The target is secretion protein HlyD from Aeromonas: MKLTLLLLGTLSLTMPALANEMTGHEGHQMNDQTMGAQVMTKGVITKIDQEAGKVGIRHEAIANLGMPPMTMIFKAADPALLAGLKSGDVVEFFAEKRDGALVLVSLSR

The starting design is a 94-residue minibinder: SLSRREIEEIEEDLRWLVGSFRSEFEVDLKAEGPLSEISEEVFDEIAREIMREFRENVKHMLRFKGASERLVERLWRRMKRAMEREVEEIRGLK

Predicted structure:
């Protein structure tokens, strides 16, 4: 159901780039700056509230949380992580579950 | 079982997710072309696909947060109605 639902039966595929996780294995390499066990997850920003420190992300599976691909809300551990983000931005991030909430610990573009 | 505060937080998150649904729907529609040029059939297919994705993901998330099956179904029905309203609003812009 991945990227194919974007277009198959619709025909005129003028959006070859939507193949999120299909080809383009690029950009999904381990991040050396996070010397630790932070497994980064790829996603697309859907909504941002800078003042509340909240961000919606349409993400791929989150390995460290056992979460399948979905769209979820994350609370930034540091609101500065959200600076400059816009809906549609492709990001890599690490999130944890803290006190029953999903907390965005790190994010890169 | 979930506390009242936990349920209120879930309900707030669901309202936020309806906004994300609308944003994702608009992005997928834009990828097809100008809104006025998208056929009703393609419009409905896109809406149906995204709705199906949200149904599975939201139900999974609610179960992950500990909601009973009864609560999952109740909250999904509310959210589905809200998302359907968003679809109809966008259809009115065609």
């Amino acid at each position: 159901m991945k990227l194919t639902l974007l277009l198959l039966g619709t025909l005129s595929l003028t959006m070859p780039a939507l193949a999120n996780e299909m080809t383009g294995h690029e950009g999904h390499q381990m991040n050396d700056q996070t010397m630790g066990a932070q497994v980064m997850t790829k996603g697309v920003i859907t909504k941002i509230d800078q003042e509340a420190g909240k961000v919606g992300i349409r993400h791929e599976a989150i390995a460290n949380l056992g979460m399948p691909p979905m769209t979820m809300i994350f609370k930034a551990a540091d609101p500065a992580l959200l600076a400059g983000l816009k809906s549609g931005d492709v990001v890599e991030f690490f999130a944890e579950k803290r006190d029953g909430a999903l907390v965005l610990v790190s994010l890169s573009r | 079982s979930l506390s009242r505060r936990e349920i209120e937080e879930i309900e707030e998150d669901l309202r936020w997710l309806v906004g994300s649904f609308r944003s994702e729907f608009e992005v997928d529609l834009k990828a097809e072309g100008p809104l006025s040029e998208i056929s009703e059939e393609v419009f409905d297919e896109i809406a149906r696909e995204i709705m199906r994705e949200f149904r599975e993901n939201v139900k999974h998330m609610l179960r992950f947060k500990g909601a009973s099956e009864r609560l999952v179904e109740r909250l999904w029905r509310r959210m589905k109605r809200a998302m359907e309203r968003e679809v109809e609003e966008i259809r009115g812009l065609k």

The site lies mostly on target strands, where the hydrophobic Met70, Met72, Ile73 and Leu102 sit among the polar Thr46 and Thr71 and the charged Lys47, Asp49, Lys54, Arg58 and Lys97. The binder meets this surface with its first two helices. All structures and outcomes here come from a prediction model rather than measurement, so real binding may differ. Each design edits the best binder so far, the incumbent, and is compared with it.

The first design is p.Ser20Tyr + p.Ser23Asp, on helix 1. Ser20 hydrogen-bonds to the target's Thr46, which Ser23 only grazes. The modelled interaction gets much stronger, and both edits enter the incumbent. In a shifted pose, Tyr20 lies against target Thr46 and Thr71 and hydrogen-bonds to the latter, while the binder's Phe64 gains contact with target Leu65 and Met67. Asp23 has no steady partner, making the tyrosine the likelier contributor, though this pair alone cannot establish that.

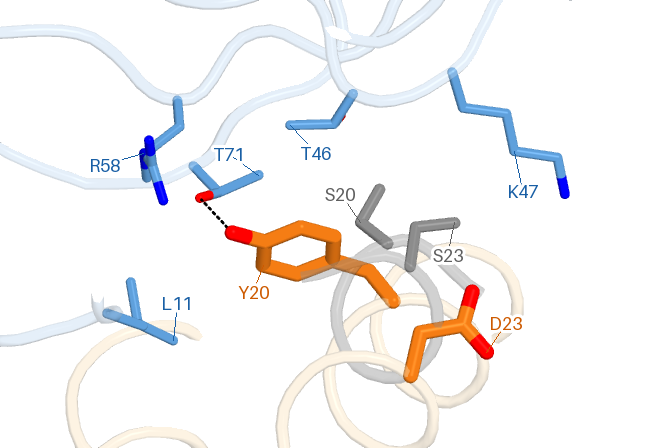
The edits p.Ser20Tyr + p.Ser23Asp near Thr46, Lys47 and Thr71, with old side chains in gray, new ones in orange and target residues in blue. In every panel, a dashed line is a polar contact in that particular model; the text follows the consensus of the predictions, so the two can differ.

Next, p.Trp16Leu shrinks a helix 1 residue that rests on the target's Lys47 and Ile73. Computed binding goes down. Leucine touches target Asp49 and Ile73, but the binder moves and its Tyr20 loses the hydrogen bond to target Thr71. The broad indole ring may help support this particular pose.

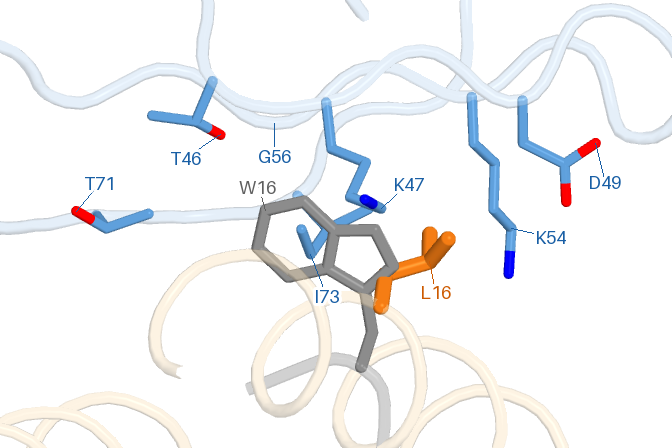
The p.Trp16Leu edit beside target Lys47, Asp49 and Ile73.

With p.Asp13Ser, the edit falls on a helix 1 aspartate that forms a salt bridge with target Lys54 and leans on Ile73. The result is a poorer predicted binder. Serine is uncharged and scarcely reaches the isoleucine, so lost charge pairing and looser packing probably both matter.

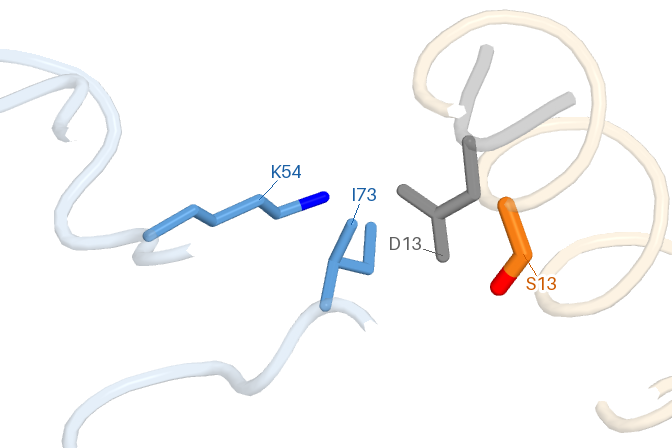
The p.Asp13Ser edit with target Lys54 and Ile73.

On helix 2, p.Phe64Val replaces a ring nestled among the target's Leu65, Met67, Lys97 and Leu102. This is predicted to impair binding severely. Valine keeps a backbone hydrogen bond to Lys97 and still touches Met67 and Leu102, but the other packing disappears and the pose shifts. It seems too short to cover the patch.

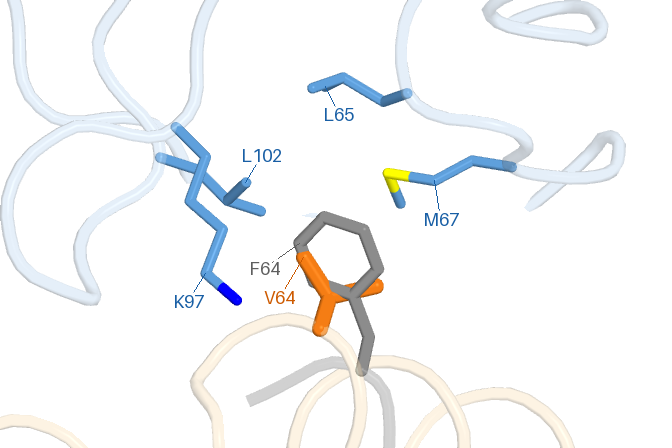
The p.Phe64Val edit among target Leu65, Met67, Lys97 and Leu102.

The design p.Tyr20Ala + p.Ile46Val trims the tyrosine lying over target Thr46 and Thr71, along with a helix 2 isoleucine that has no steady target contact. Computed binding drops sharply. Neither new residue engages the target, and the binder's Asn57 loses its hydrogen bond to the backbone of target Thr71. Removing the tyrosine's ring and hydroxyl is the likely cause, although the valine could also alter the binder's own packing.

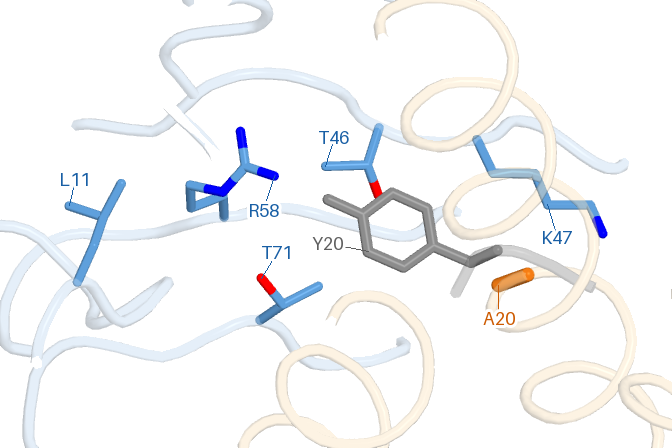
The p.Tyr20Ala edit near target Thr46, Arg58 and Thr71.

In p.Glu12Arg, a helix 1 glutamate paired with the target's Lys54 has its charge reversed. The modelled interaction gets weaker. Arg12 finds no lasting partner, and although the binder's Glu9 picks up the lysine, its Leu17 leaves target Ile73. A positive charge is plausibly unwelcome so near a lysine.

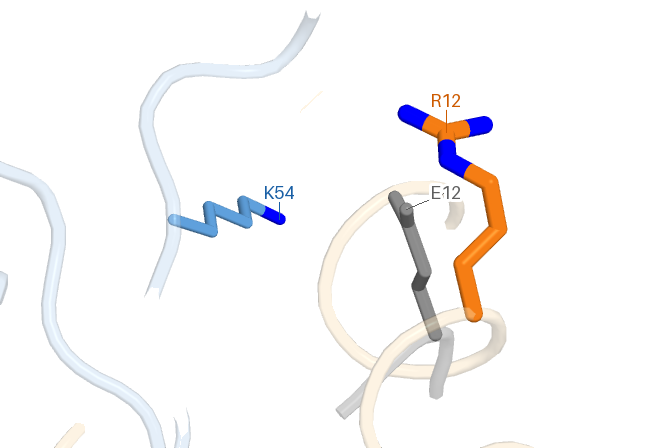
The p.Glu12Arg edit with target Lys54.

The edit p.Phe64Gln puts a polar amide in place of the ring that contacts target Leu65, Met67, Lys97 and Leu102. It makes a poorer predicted binder. Glutamine retains only the Met67 contact and the backbone hydrogen bond to Lys97, again suggesting that the ring's coverage matters. The contacts do not explain why glutamine costs less than valine.

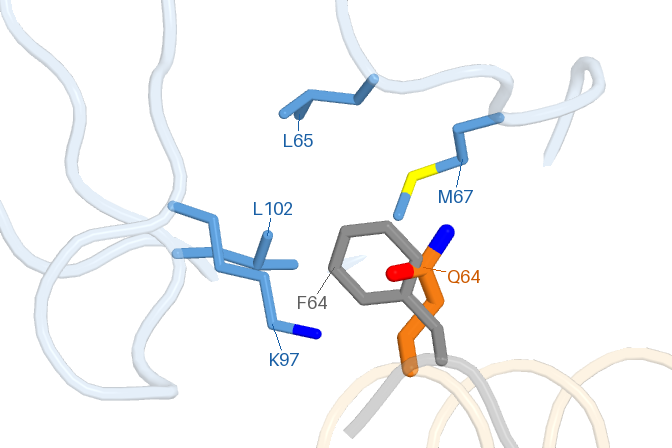
The p.Phe64Gln edit among target Leu65, Met67, Lys97 and Leu102.

Both contacting helices change in p.Leu17His + p.Glu49Trp + p.Asn57Glu. Leu17 sits on target Thr71 and Ile73, Glu49 has no steady target contact, and Asn57 touches target Met70 while hydrogen-bonding to the Thr71 backbone. Computed binding falls steeply. The binder cannot be placed reliably, so there are no new contacts to read. Possibly histidine is too polar for its spot, or glutamate fails because it cannot donate a hydrogen bond as asparagine can, but no edit can be singled out.

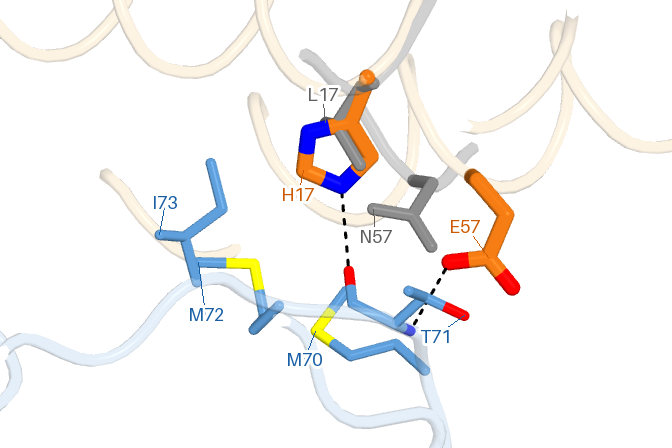
The edits p.Leu17His + p.Asn57Glu along target Met70, Thr71, Met72 and Ile73.

Next comes p.Trp16Tyr + p.His60Trp + p.Met61Ile. Trp16 contacts target Lys47 and Ile73; on helix 2, His60 meets target Pro68 and Met70, and Met61 meets target Met72. This is a far poorer predicted binder. Yet Tyr16 hydrogen-bonds to target Asp49, Trp60 extends to target Met67 and Met72, and Ile61 keeps the old contact. The pose shifts and the binder's Phe64 loses Met67, perhaps crowded by the tryptophan, though the edits' effects cannot be separated.

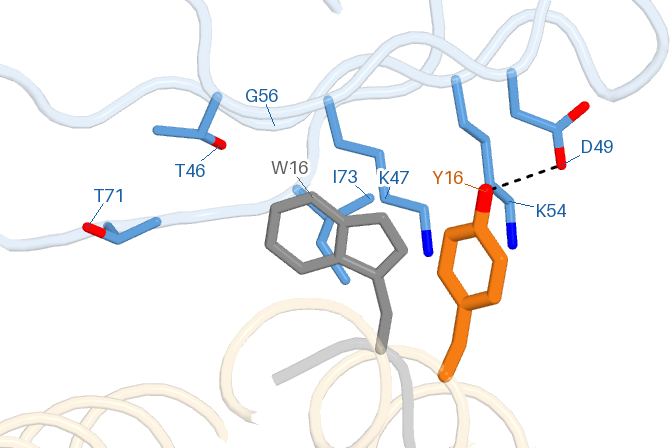
The p.Trp16Tyr edit beside target Asp49, Lys54 and Ile73.

The edit p.Asp23Ser restores the starting serine where aspartate makes no steady target contact. Computed binding goes up, giving a new incumbent. Serine has no steady partner either, and the binder's Tyr20 loses its hydrogen bond to target Thr71, so the contacts do not explain the gain. Tyr20 is now the only difference from the start, which shows that it helps in that setting.

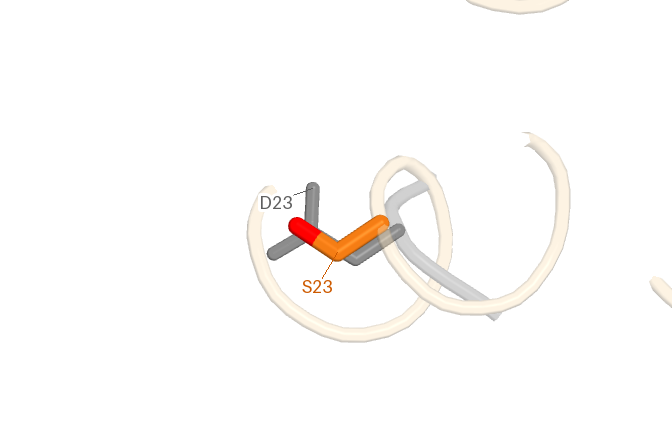
The p.Asp23Ser edit, with no target residue close enough to draw.

On helix 2, p.Glu56Phe replaces a glutamate that only brushes the target's Leu13. It is predicted to improve binding and is carried forward. The pose adjusts, and Phe56 settles against target Pro68. Aromatic faces often pair well with proline rings, which probably accounts for the benefit.

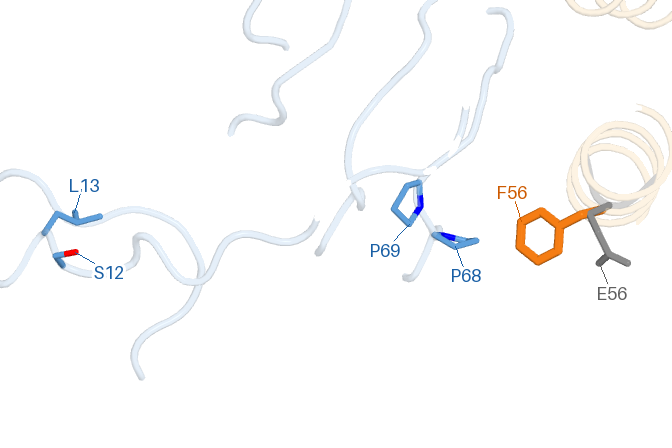
The p.Glu56Phe edit near target Leu13, Pro68 and Pro69.

The edit p.Trp16Leu is now made in this incumbent, where the tryptophan spans target Lys47, Asp49, Lys54, Val55, Gly56 and Ile73. The modelled interaction gets much weaker. Leucine holds only Lys54 and Ile73, and the binder's Tyr20 slides from target Thr46 and Thr71 toward Lys47 and Gly56. The tyrosine appears to drift into the vacated space at the expense of its own contacts.

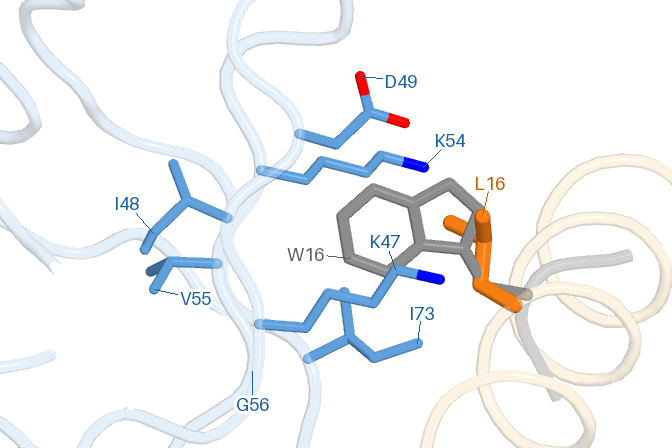
The p.Trp16Leu edit with target Lys47, Lys54, Gly56 and Ile73.

The design p.Trp16Leu + p.Tyr20Ser + p.Met83Ala changes that same tryptophan, the tyrosine that touches target Thr46 and Thr71 and hydrogen-bonds to Arg58, and a helix 3 methionine with no steady target contact. It is a better predicted binder, and all three edits join the incumbent. In the shifted pose, Leu16 reaches target Lys47, Asp49, Lys54 and Ile73, while Ser20 hydrogen-bonds to target Thr46. Leucine may fit better with a small neighbor one helical turn away, although an indirect effect of Ala83, which stays off the target, cannot be excluded.

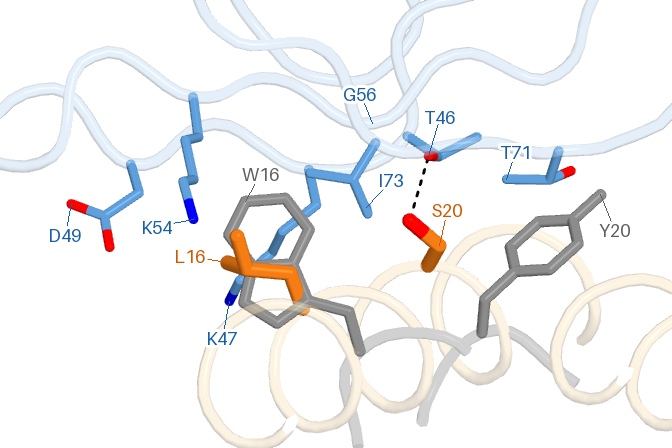
The edits p.Trp16Leu + p.Tyr20Ser near target Thr46, Lys47, Lys54 and Ile73.

With p.Ser20Asn, the serine bonded to target Thr46 becomes a larger amide. Computed binding goes down. The hydrogen bond survives, but the binder's Leu16, Leu17 and Glu24 lose their packing against target Lys47, Thr71 and Thr46, respectively. Asparagine may keep its neighbors from seating closely.

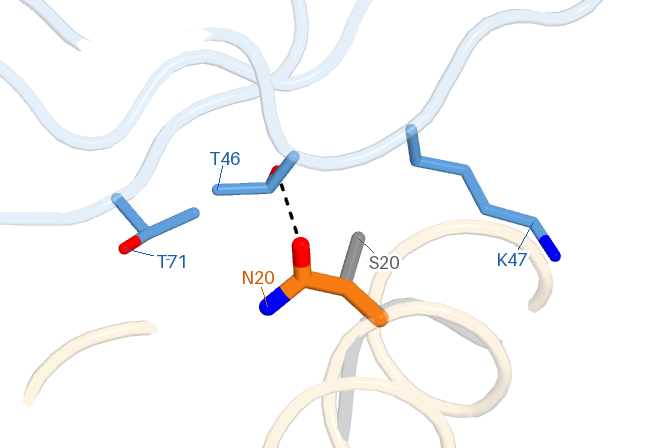
The p.Ser20Asn edit near target Thr46, Lys47 and Thr71, with the old binder laid onto the new pose.

In p.Leu17Met + p.His60Phe + p.Arg78Lys, the original leucine touches target Thr71 and Ile73, the histidine touches target Met70, and the helix 3 arginine has no steady target partner. Predicted binding is about the same, so the incumbent stays. Phe60 spreads across target Met67, Pro68, Met70 and Met72, but Met17 keeps only target Ile73, and the binder's Phe64 loses Met72. Lys78 remains off the interface. Gains and losses may cancel.

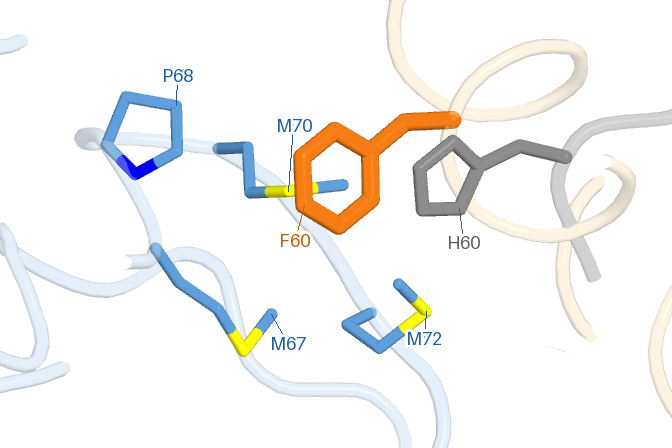
The p.His60Phe edit with target Met67, Pro68, Met70 and Met72.

Along helix 1, p.Glu12Asn + p.Leu16Ile + p.Ser20Ala alters the glutamate paired with target Lys54, the leucine over target Lys47, Asp49, Lys54 and Ile73, and the serine bonded to target Thr46. Computed binding holds roughly level, and the edits are not kept. Ile16 preserves the leucine's contacts, while Asn12 and Ala20 only skim the surface. A new salt bridge from binder Glu24 to target Arg58 may compensate, as may removing Glu12's negative charge from beside target Asp49.

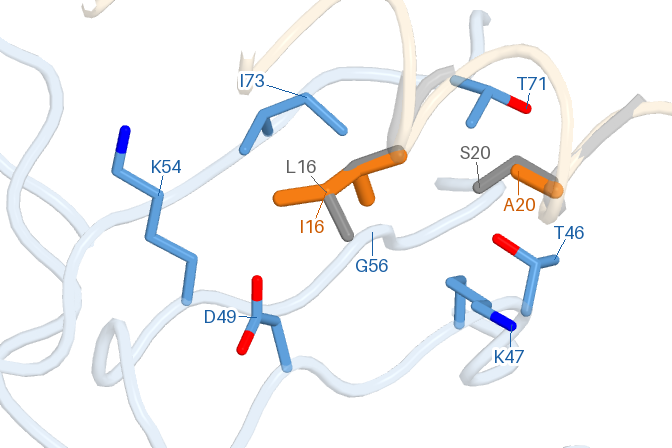
The edits p.Leu16Ile + p.Ser20Ala near target Thr46, Lys47, Asp49 and Ile73.

The edit p.Met61Tyr places an aromatic ring where methionine rests against the target's Met72. The modelled interaction is essentially unchanged, and the incumbent stands. Tyrosine keeps that contact; elsewhere, binder Lys65 gains a hydrogen bond to the backbone of target Gly100, while binder Phe64 loses Met72. The position seems able to accommodate either side chain.

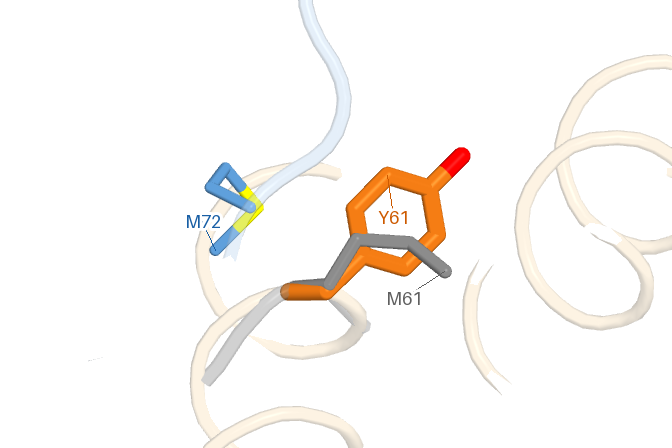
The p.Met61Tyr edit beside target Met72.

The design p.Glu12Trp + p.Ser20Glu + p.Phe64His changes the partners of target Lys54 and Thr46, plus the ring lying on target Met72, Lys97 and Leu102. It is predicted to impair binding greatly. Trp12 and Glu20 hydrogen-bond to target Asp49 and Thr46, respectively, but His64 packs against only target Leu102, with a backbone hydrogen bond to Lys97. The binder also shifts, loosening its Leu17 and Glu24. Losing phenylalanine fits the earlier results at position 64, though the other edits may share the cost.

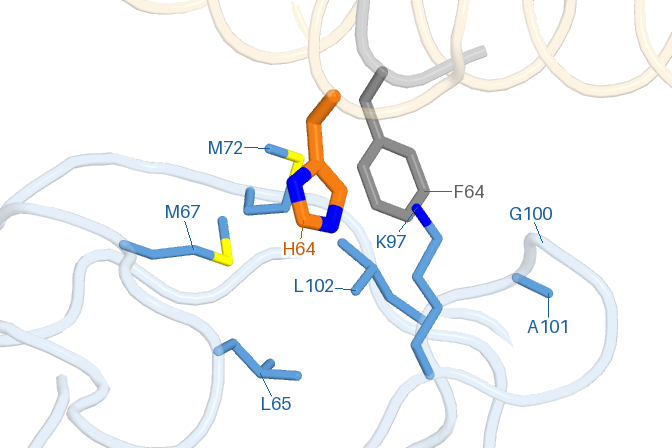
The p.Phe64His edit near target Met72, Lys97 and Leu102.

The best design overall is p.Trp16Leu + p.Glu56Phe + p.Met83Ala relative to the start, a far better predicted binder with a confidently modelled interface: SLSRREIEEIEEDLRLLVGSFRSEFEVDLKAEGPLSEISEEVFDEIAREIMREFRFNVKHMLRFKGASERLVERLWRRMKRAAEREVEEIRGLK

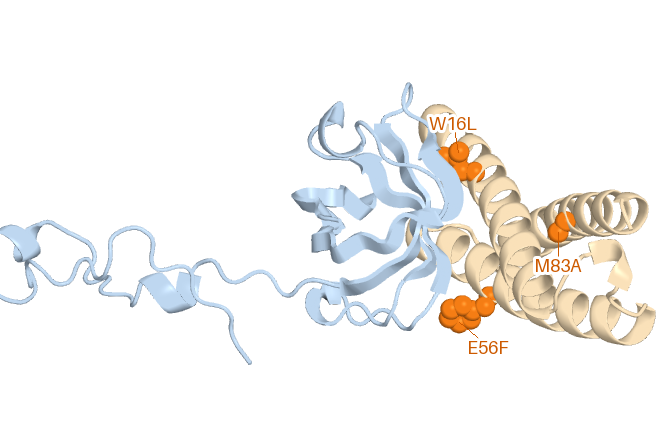
The final complex, with the target in pale blue, the binder in pale orange and side chains that differ from the start as orange spheres.

On helix 1, the predictions favor acidic residues facing the target's Lys54 and hydrophobic ones over its Ile73. The binder's Asp13 serves both areas and does better than serine. Glu12 can give way to asparagine in one combination, but arginine there lowers computed binding. Leu17 covers target Thr71 and Ile73, with methionine tolerated alongside other edits.

Binder positions 16 and 20 are best chosen together. Tryptophan works with tyrosine, and leucine works with serine in a design that also carries Ala83, whereas leucine with tyrosine is disfavored in both settings tried. Beside Leu16, the small serine is also preferred to asparagine.

On helix 2, the predictions favor phenylalanine at 56, against target Pro68, and at 64, against target Lys97 and Leu102. Between them, binder positions 60 and 61 cover the target's methionines and accept phenylalanine and tyrosine, respectively, without clear gain. The best design also keeps Asn57 bonded to the target's Thr71 backbone and Glu24, Asp28 and Glu53 around target Arg58, though none was edited alone. For predicted binding, the clearest things to avoid are a smaller or polar replacement for Phe64, a positive charge facing target Lys54, and shrinking Trp16 while Tyr20 stays in place.